Mutations in a minibinder against RNA polymerase subunit sigma-70

The target, sigma-70 or possibly one domain of it, has this sequence: MDLQATYDYLMRIRKTEYAIKRKQLRCEELRSCLLPGAIRYDLDKVQTSPRDKLPEIMAKVDELEHQIEVLMQEKAMLIIEIGEAIEQLPDDNEKTVLTEFYIGRVSMKKVAALINYSPRRAYYFRKQGVIHLGEVLS

The starting binder, 63 residues long, has this one: SNDDEGNPDSLPGLKRRAKRRRELYKLFKELTKIYLEFKAQGDEENAQIVLRIIVVVIELAFQ

Folding the sequences together gives this model.
């Protein structure tokens, strides 16, 4: 697997997290439309009744919550798959850096402190880890 | 204990969390084997229960 494809492989967890966050934000927006005293609820003098919108909003929230649950399950499976692949690496520093950065979402500054190396050296281990992971995945 | 009340962003706190993640990762592997066994049996209901447990354990590991 080439270097870019390996970075894309490792980023799958984060992409799923982003999708979850977007749907959670959408749910919060829709739920705010259901609160008593919502300004938009009565501001328009349009013929459309707010009561006609409530079942649609509730159905959208229910669907989004289901989609979020499915995505959380997908994220769990990705973490296990990618963690298995990382554990095949022989170097402990490469394993720790990839695990903490891509799975644990720990900043590289904190990862460097965790393994007792400079940030520059921690970035070196990350790059070497990604190269070697691409070889394992082949 | 007061050791657990330390600063989580401190180096000792980061090390404890990394160790906790590794131990919980071993639990994830065991739960995944159970999940796959239920899927192979066609027991979708129990497979989904186990998968929801896996999700909760993962969320705890990254707090």
């Amino acid at each position: 697997m080439d270097l870019q494809a390996t970075y894309d492989y490792l980023m799958r967890i984060r992409k799923t997290e982003y999708a979850i966050k977007r749907k959670q934000l959408r749910c919060e927006e829709l739920r705010s439309c259901l609160l008593p005293g919502a300004i938009r609820y009565d501001l328009d003098k349009v013929q459309t009744s707010p009561r006609d919108k409530l079942p649609e909003i509730m159905a959208k929230v229910d669907e989004l919550e289901h989609q979020i649950e499915v995505l959380m399950q997908e994220k769990a499976m990705l973490i296990i798959e990618i963690g298995e692949a990382i554990e095949q690496l022989p170097d402990d520093n490469e394993k720790t850096v990839l695990t903490e950065f891509y799975i644990g979402r720990v900043s590289m500054k904190k990862v460097a402190a965790l393994i007792n190396y400079s940030p520059r050296r921690a970035y070196y281990f990350r790059k070497q880890g990604v190269i070697h992971l691409g070889e394992v995945l082949s | 204990s007061n050791d657990d009340e330390g600063n989580p962003d401190s180096l000792p706190g980061l090390k404890r969390r990394a160790k906790r993640r590794r131990e919980l990762y071993k639990l994830f592997k065991e739960l995944t084997k159970i999940y796959l066994e239920f899927k192979a049996q066609g027991d979708e209901e129990n497979a989904q229960i186990v998968l929801r447990i896996i999700v909760v354990v993962i969320e705890l590991a990254f707090q």

The site is mostly helical. The target offers a nonpolar stretch made of Met72, Ala76, Met77, Ile79 and Ile80, along with charged residues such as Glu69, Lys75, Glu84 and Glu87, and a further surface running from Glu100 to Leu114. The binder's first helix reaches from target Ala113 past Gly83 to Met77, while its second runs from target Glu69 and Gln73 to Ile103 and Gly104.

All structures and effects on binding described here are computed, not measured. Each mutant is built on the best design so far, called the reference, and is compared with it.

What happens with Glu59→Ser, in the binder's second helix? Predicted affinity stays about the same. The glutamate only grazes target Met72, and the shorter serine makes no lasting contact, so there appears to be little to lose. The starting design remains the reference.

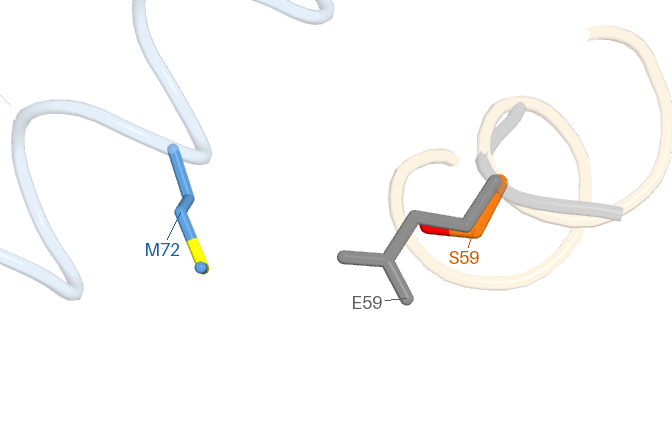
Binder Glu59→Ser beside target Met72, with the old side chain in gray, the new one in orange and the target in blue. Here and below, any dashes link polar atoms that lie close in one sampled model; a bond that most other predictions lack is treated as absent in the text.

What if the same position keeps its charge, as in Glu59→Asp? This is predicted to be neutral and is not kept. Aspartate, one carbon shorter than glutamate, finds no regular partner on the target. Elsewhere, binder Tyr25 loses its hydrogen bond to the backbone of target Gly83, at no evident cost.

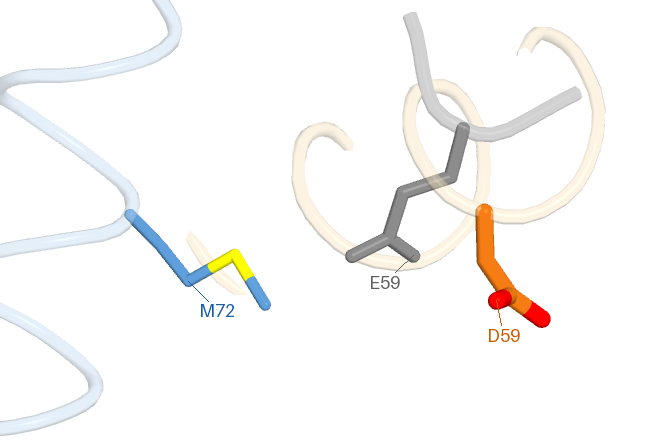
Binder Glu59→Asp, shown with target Met72.

How does the binder respond to Phe62→Gly, near the end of its second helix? By the model, it is about as likely to bind as before. The phenylalanine ring rests against target Ile103 and Gly104, and glycine gives up both contacts. That packing apparently adds little in this design, though the reference retains Phe62.

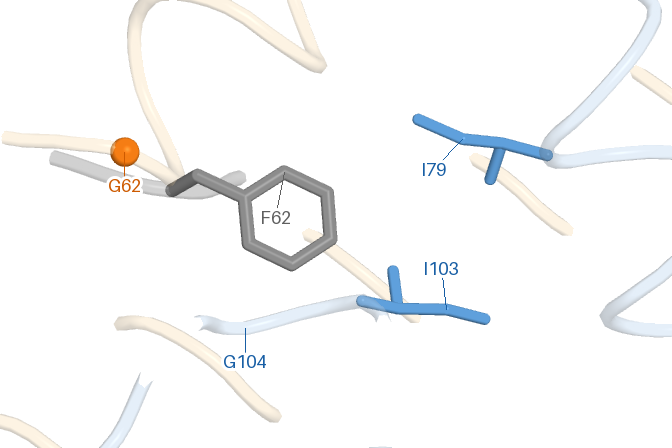
Binder Phe62→Gly, with target Ile79, Ile103 and Gly104.

What does Asp9→Gln do in the loop before the first helix? It leaves predicted affinity essentially unchanged, and Asp9 stays. A salt bridge to target Lys110 gives way to a backbone hydrogen bond with the same residue. Binder Leu14 picks up target Val106, while binder Ala18, Tyr25 and Thr32 lose contacts with target Leu114, the Gly83 backbone and Ile80, respectively. The charge pair seems dispensable.

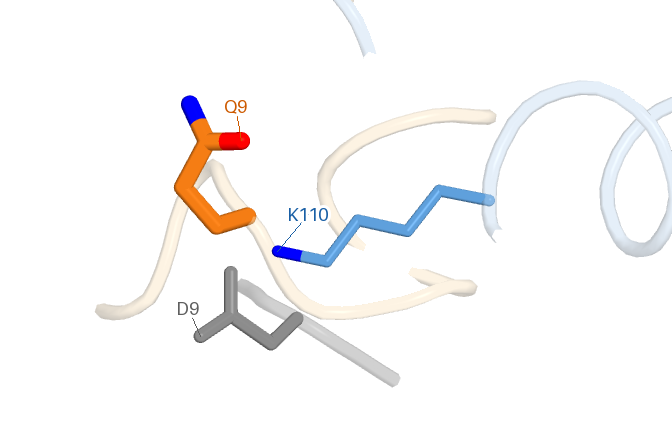
Binder Asp9→Gln next to target Lys110.

How does Ile58→Phe compare with the reference? The two are level by the score, so Ile58 is retained. From the second helix, isoleucine lies against target Ala76 and Ile79. The longer phenylalanine keeps Ile79 and meets Lys75 in place of Ala76, plausibly an even trade in packing.

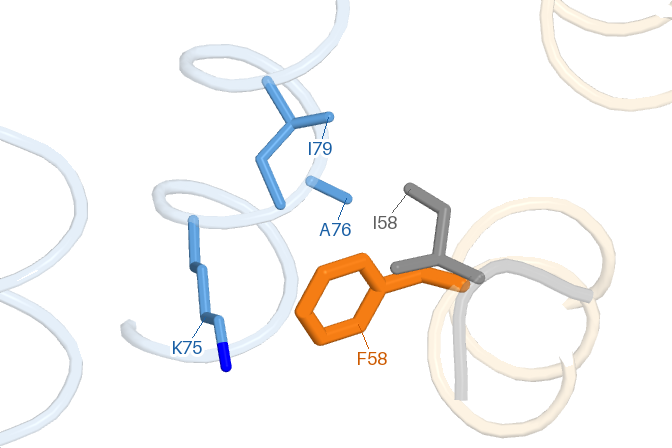
Binder Ile58→Phe, with target Lys75, Ala76 and Ile79.

What is the effect of Lys29→Arg/Val55→Thr/Phe62→Tyr? Together they are predicted to be neutral, and none is carried forward. In the first helix, Arg29 forms a salt bridge with target Glu84, which the lysine only brushes. Thr55 touches target Met72 as valine does. Tyr62 keeps target Ile103, leaves Gly104, meets Lys75 and Ile79, and hydrogen-bonds to Glu17. Binder Tyr25 loses its bond to the target Gly83 backbone. Gains and losses may cancel, or each may simply be small.

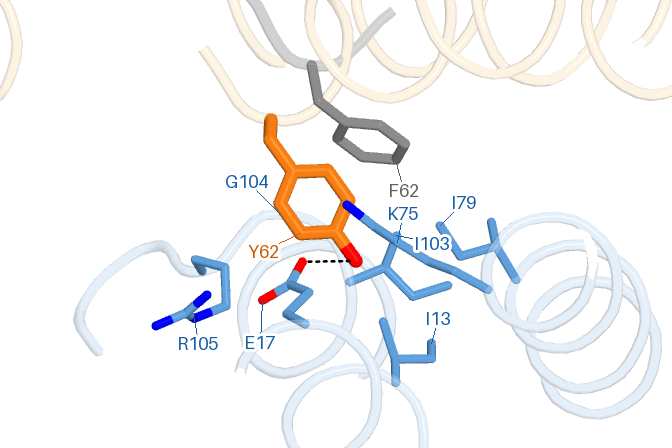
Binder Phe62→Tyr among target residues including Glu17, Lys75, Ile79 and Ile103.

Where does Leu11→Arg/Ile54→Leu/Phe62→Ala leave the design? Predicted affinity holds roughly steady, and the reference stands. Early in the first helix, Arg11 replaces leucine's packing against target Ala113 with a hydrogen bond to its backbone, and also reaches Asn116. Leu54 scarcely meets target Ile80, isoleucine's partner, and Ala62 loses the ring's contacts. Binder Tyr25 gains target Ile103 but loses its bond to Gly83, binder Ile58 leaves target Ala76, and binder Arg17 nears the like charge of target Lys110. The separate effects cannot be untangled.

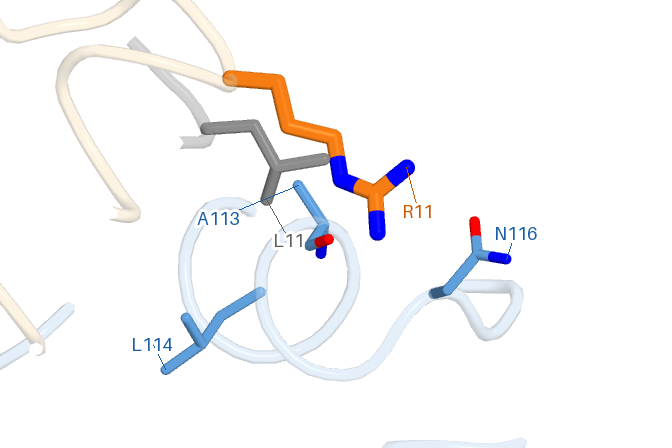
Binder Leu11→Arg, with target Ala113, Leu114 and Asn116.

What follows from Thr32→Arg, in the first helix? Predicted affinity rises sharply, and this mutant becomes the reference. Threonine touches only target Ile80. Arginine lies along both Met77 and Ile80 and forms a salt bridge with Glu84. Its construction probably suits the spot, with a hydrocarbon stem to cover nonpolar surface and a positive tip to reach the acid beside it. In the second helix, binder Glu59 also gains a salt bridge to target Lys75.

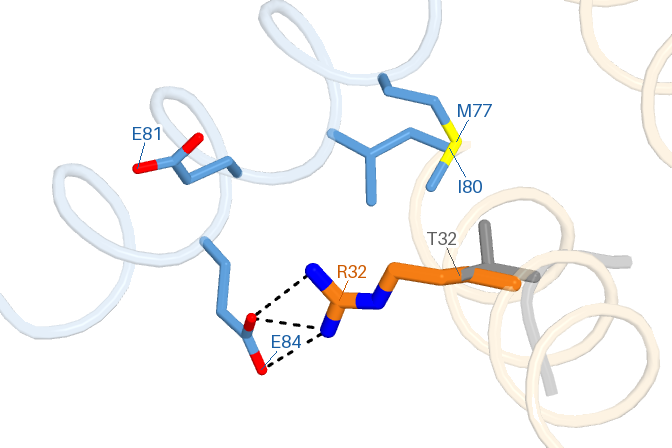
Binder Thr32→Arg, with target Met77, Ile80, Glu81 and Glu84.

With Arg32 in place, how does Phe62→Gln fare? It is computed to be unfavorable and is dropped. In this reference the ring contacts target Ile79, Ile103 and Gly104. Glutamine instead hydrogen-bonds to Glu17, Lys75 and the backbone of Ile103. Binder Lys29 gains a salt bridge to target Glu87, and binder Glu59 slips off target Met72. Since glycine is tolerated here in the starting design, losing the ring may not be the whole cause. An amide must shed water to make its bonds, and perhaps they do not repay that cost.

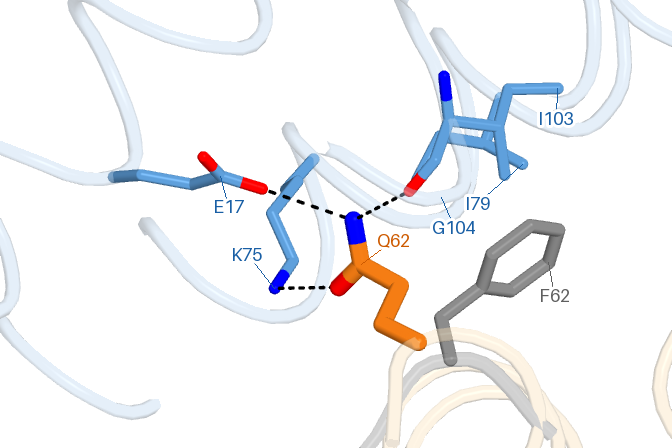
Binder Phe62→Gln, with target Glu17, Lys75, Ile79, Ile103 and Gly104.

What does the first helix make of Ala18→Trp? The mutant is less likely to bind, by the model, so Ala18 stays. Alanine sits against target Leu114, and tryptophan extends that contact to Thr96 and Glu100. Touching more residues need not mean fitting better: the large ring may crowd this part of the site or screen the Glu100 charge from water.

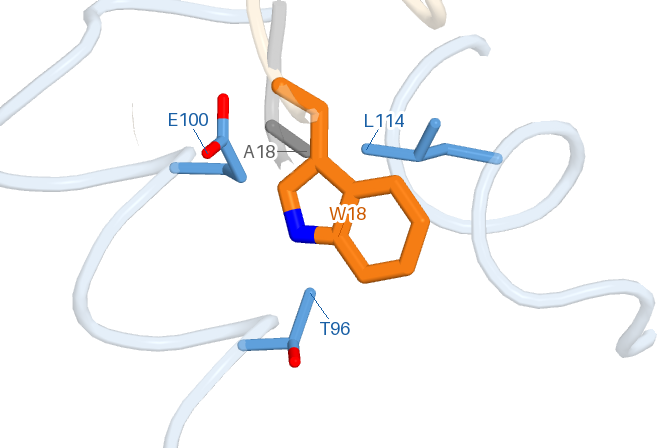
Binder Ala18→Trp facing target Thr96, Glu100 and Leu114.

What comes of Leu14→Trp/Lys15→Tyr/Leu51→His? Predicted affinity falls steeply, and the set is discarded. In the reference, binder Leu14 leans on target Lys110 and binder Lys15 on target Leu114, while Leu51 in the second helix covers target Gln73 and Met77. The mutant cannot be placed reliably on the target, so its contacts are unknown. Rigid rings may fit poorly where these flexible side chains sit, but no single mutation can be blamed.

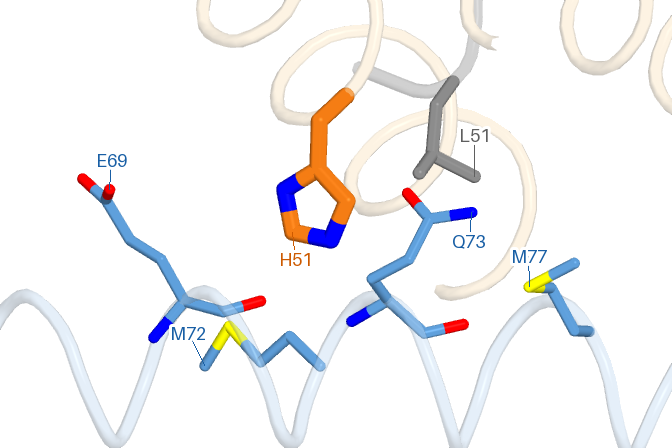
Binder Leu51→His, with target Glu69, Met72, Gln73 and Met77.

Does Arg32→Lys change anything? It is predicted to be neutral, and Arg32 is retained. Lysine reproduces the packing against target Met77 and Ile80 and the salt bridge to Glu84, and binder Lys29 also settles against that glutamate. This suggests that the position calls for a long, positively charged side chain, and that either one will do.

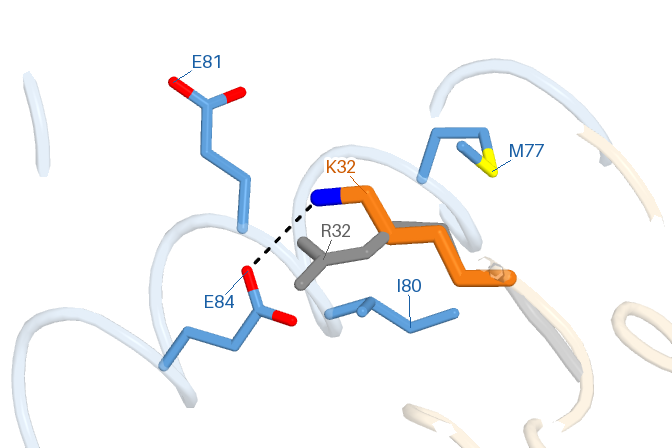
Binder Arg32→Lys, with target Met77, Ile80, Glu81 and Glu84.

How does Tyr25→His, in the middle of the first helix, turn out? It is inferior by the score and is not adopted. Tyrosine lies over target Gly83 and hydrogen-bonds to the backbone of Ile79, Gly83 and Glu84. Histidine touches Gly83 and Glu84 without those bonds. Binder Lys29 gains contact with target Glu84, but binder Glu59 loses both target Met72 and its salt bridge to Lys75. Either the missing bonds or the smaller, more polar ring could be responsible.

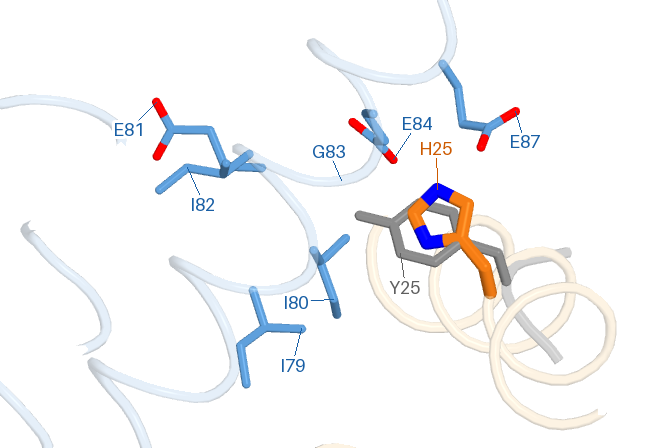
Binder Tyr25→His, with target Ile79 through Glu84 and Glu87.

And how does Tyr25→Phe turn out? It is predicted to be strongly beneficial, and it joins Arg32 in a new reference. Phenylalanine also lacks the backbone hydrogen bonds, yet it nestles against target Ile80, Gly83, Glu84 and Glu87. Binder Lys29 adds contact with target Glu84 and a salt bridge to Glu87. Lost hydrogen bonds are therefore an unlikely explanation for the histidine result. More probably, the space over Gly83, which has no side chain, suits a wholly nonpolar ring better than one bearing a hydroxyl or ring nitrogens.

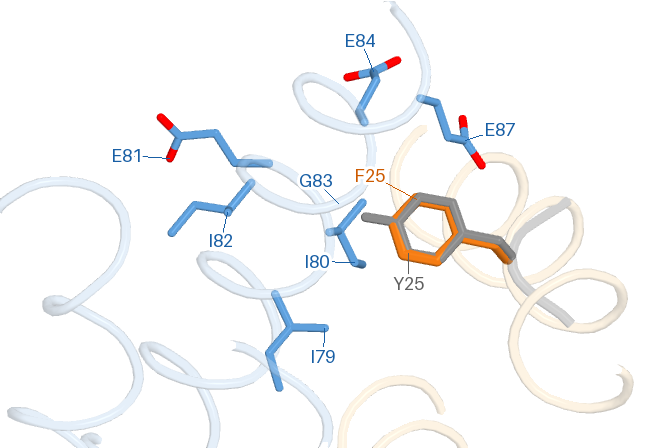
Binder Tyr25→Phe, with target Ile79 through Glu84 and Glu87.

What does Phe62→Gln do once Phe25 is present? Predicted affinity falls, and the reference keeps Phe62. Glutamine hydrogen-bonds to target Glu17, Lys75, Arg105 and the Ile103 backbone and rests against Ile79 and Arg105, but the ring's packing with Ile103 and Gly104 is gone. Binder Arg21 and Phe25 gain target Gly104 and Ile103, respectively, while binder Leu11, Ala18 and Lys29 lose target Ala113, Leu114 and Glu84. Again the new polar bonds seem not to cover their costs.

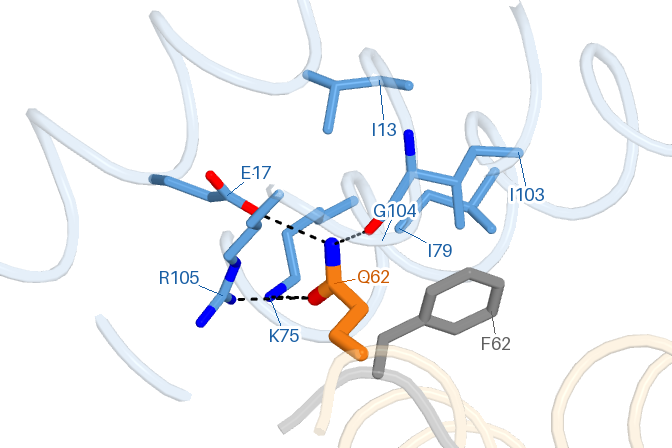
Binder Phe62→Gln among target residues including Glu17, Lys75, Ile79, Ile103 and Arg105.

What results from Phe28→Ala/Leu36→Tyr/Phe62→Gln? The combination is computed to be favorable, and all three mutations enter the reference. In the first helix, Ala28 still touches target Ile80 despite its small size, and Tyr36 reaches target Met77, where leucine has no stable contact. Gln62 bonds to target Glu17, Lys75 and the Ile103 backbone and stays against Ile79. Binder Arg21 gains target Gly104 and binder Ile54 gains target Met77, while binder Leu11 and Ala18 lose target Ala113 and Leu114. Because Gln62 alone is predicted to be deleterious on the same background, the benefit presumably depends on Ala28, Tyr36 or both, but neither is tested alone.

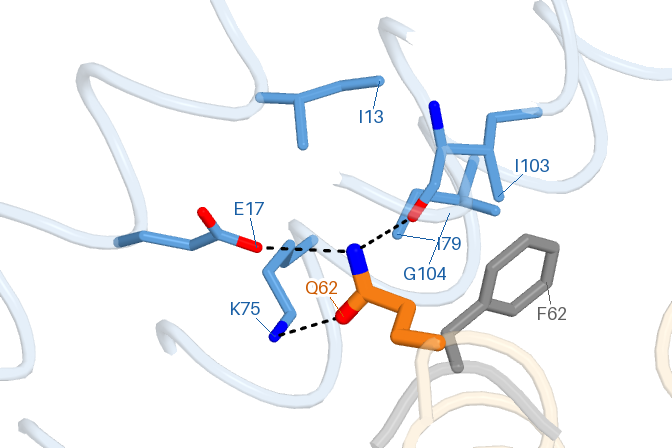
Binder Phe62→Gln in the triple mutant, with target residues including Glu17, Lys75, Ile79 and Ile103.

How is Ala28→Trp received? It is predicted to be deleterious, so Ala28 remains. Tryptophan keeps target Ile80 and adds Ile79, and binder Leu14 gains target Val106. However, binder Phe25 loses target Ile80, and binder Ile54 loses target Met77. The bulky ring may win its own contact by displacing better-placed neighbors.

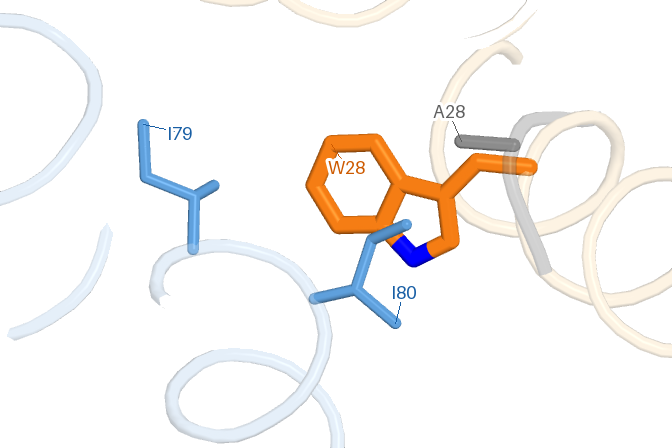
Binder Ala28→Trp beside target Ile79 and Ile80.

What about Leu11→Ile? The mutant is about as likely to bind as the reference, by the model, and is not kept. Leucine only skims target Ala113 and Leu114 in this reference. Isoleucine sits more closely against Ala113, while binder Ile54 loses target Met77. The exact shape of this outlying side chain seems to matter little.

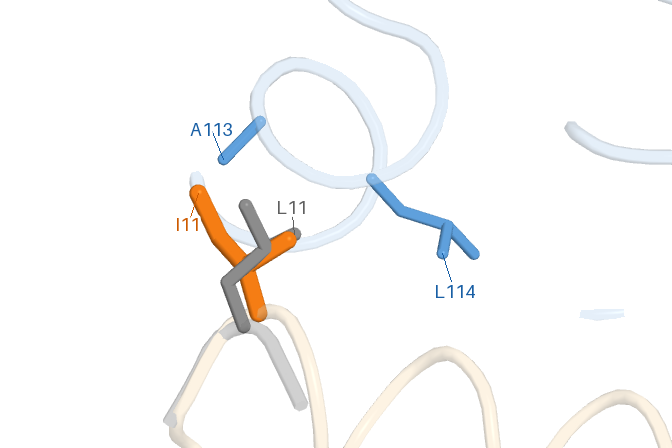
Binder Leu11→Ile beside target Ala113 and Leu114.

The best design overall carries Tyr25→Phe/Phe28→Ala/Thr32→Arg/Leu36→Tyr/Phe62→Gln. It is far superior to the start by the score, and its interface is modelled with confidence. Its sequence is: SNDDEGNPDSLPGLKRRAKRRRELFKLAKELRKIYYEFKAQGDEENAQIVLRIIVVVIELAQQ

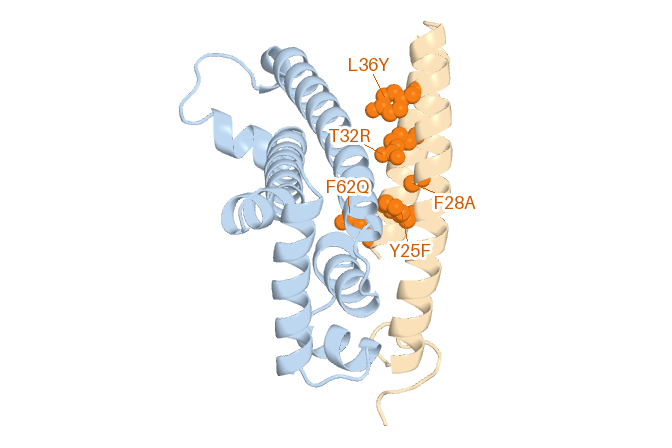
The whole final complex, with the target in pale blue, the binder in pale orange and the side chains that differ from the start as orange spheres.

The predictions favor a binder that covers the target helix from Met77 to Glu87 with nonpolar surface and pairs positive charges with its glutamates. The clearest preferences are at binder position 25, for a nonpolar phenylalanine ring over target Gly83 and Ile80, and at position 32, for an arginine or lysine that crosses target Met77 and Ile80 to reach Glu84. Binder Ala28 and Tyr36 are favored as part of a set with Gln62. In the modelled complex, binder Leu51, Ile54, Val55 and Ile58 complete the nonpolar face, and binder Asp9, Arg21, Lys29, Arg52 and Glu59 pair with target Lys110, Glu100, Glu87, Glu69 and Lys75, respectively. Binder positions 9, 11 and 59 tolerate the substitutions tried.

The predictions argue against tryptophan at binder position 18 or 28, histidine at 25, glutamine at 62 on its own, and rings introduced together at 14, 15 and 51. On this target they reward a side chain whose size and polarity match its surroundings more consistently than one that simply adds contacts or hydrogen bonds.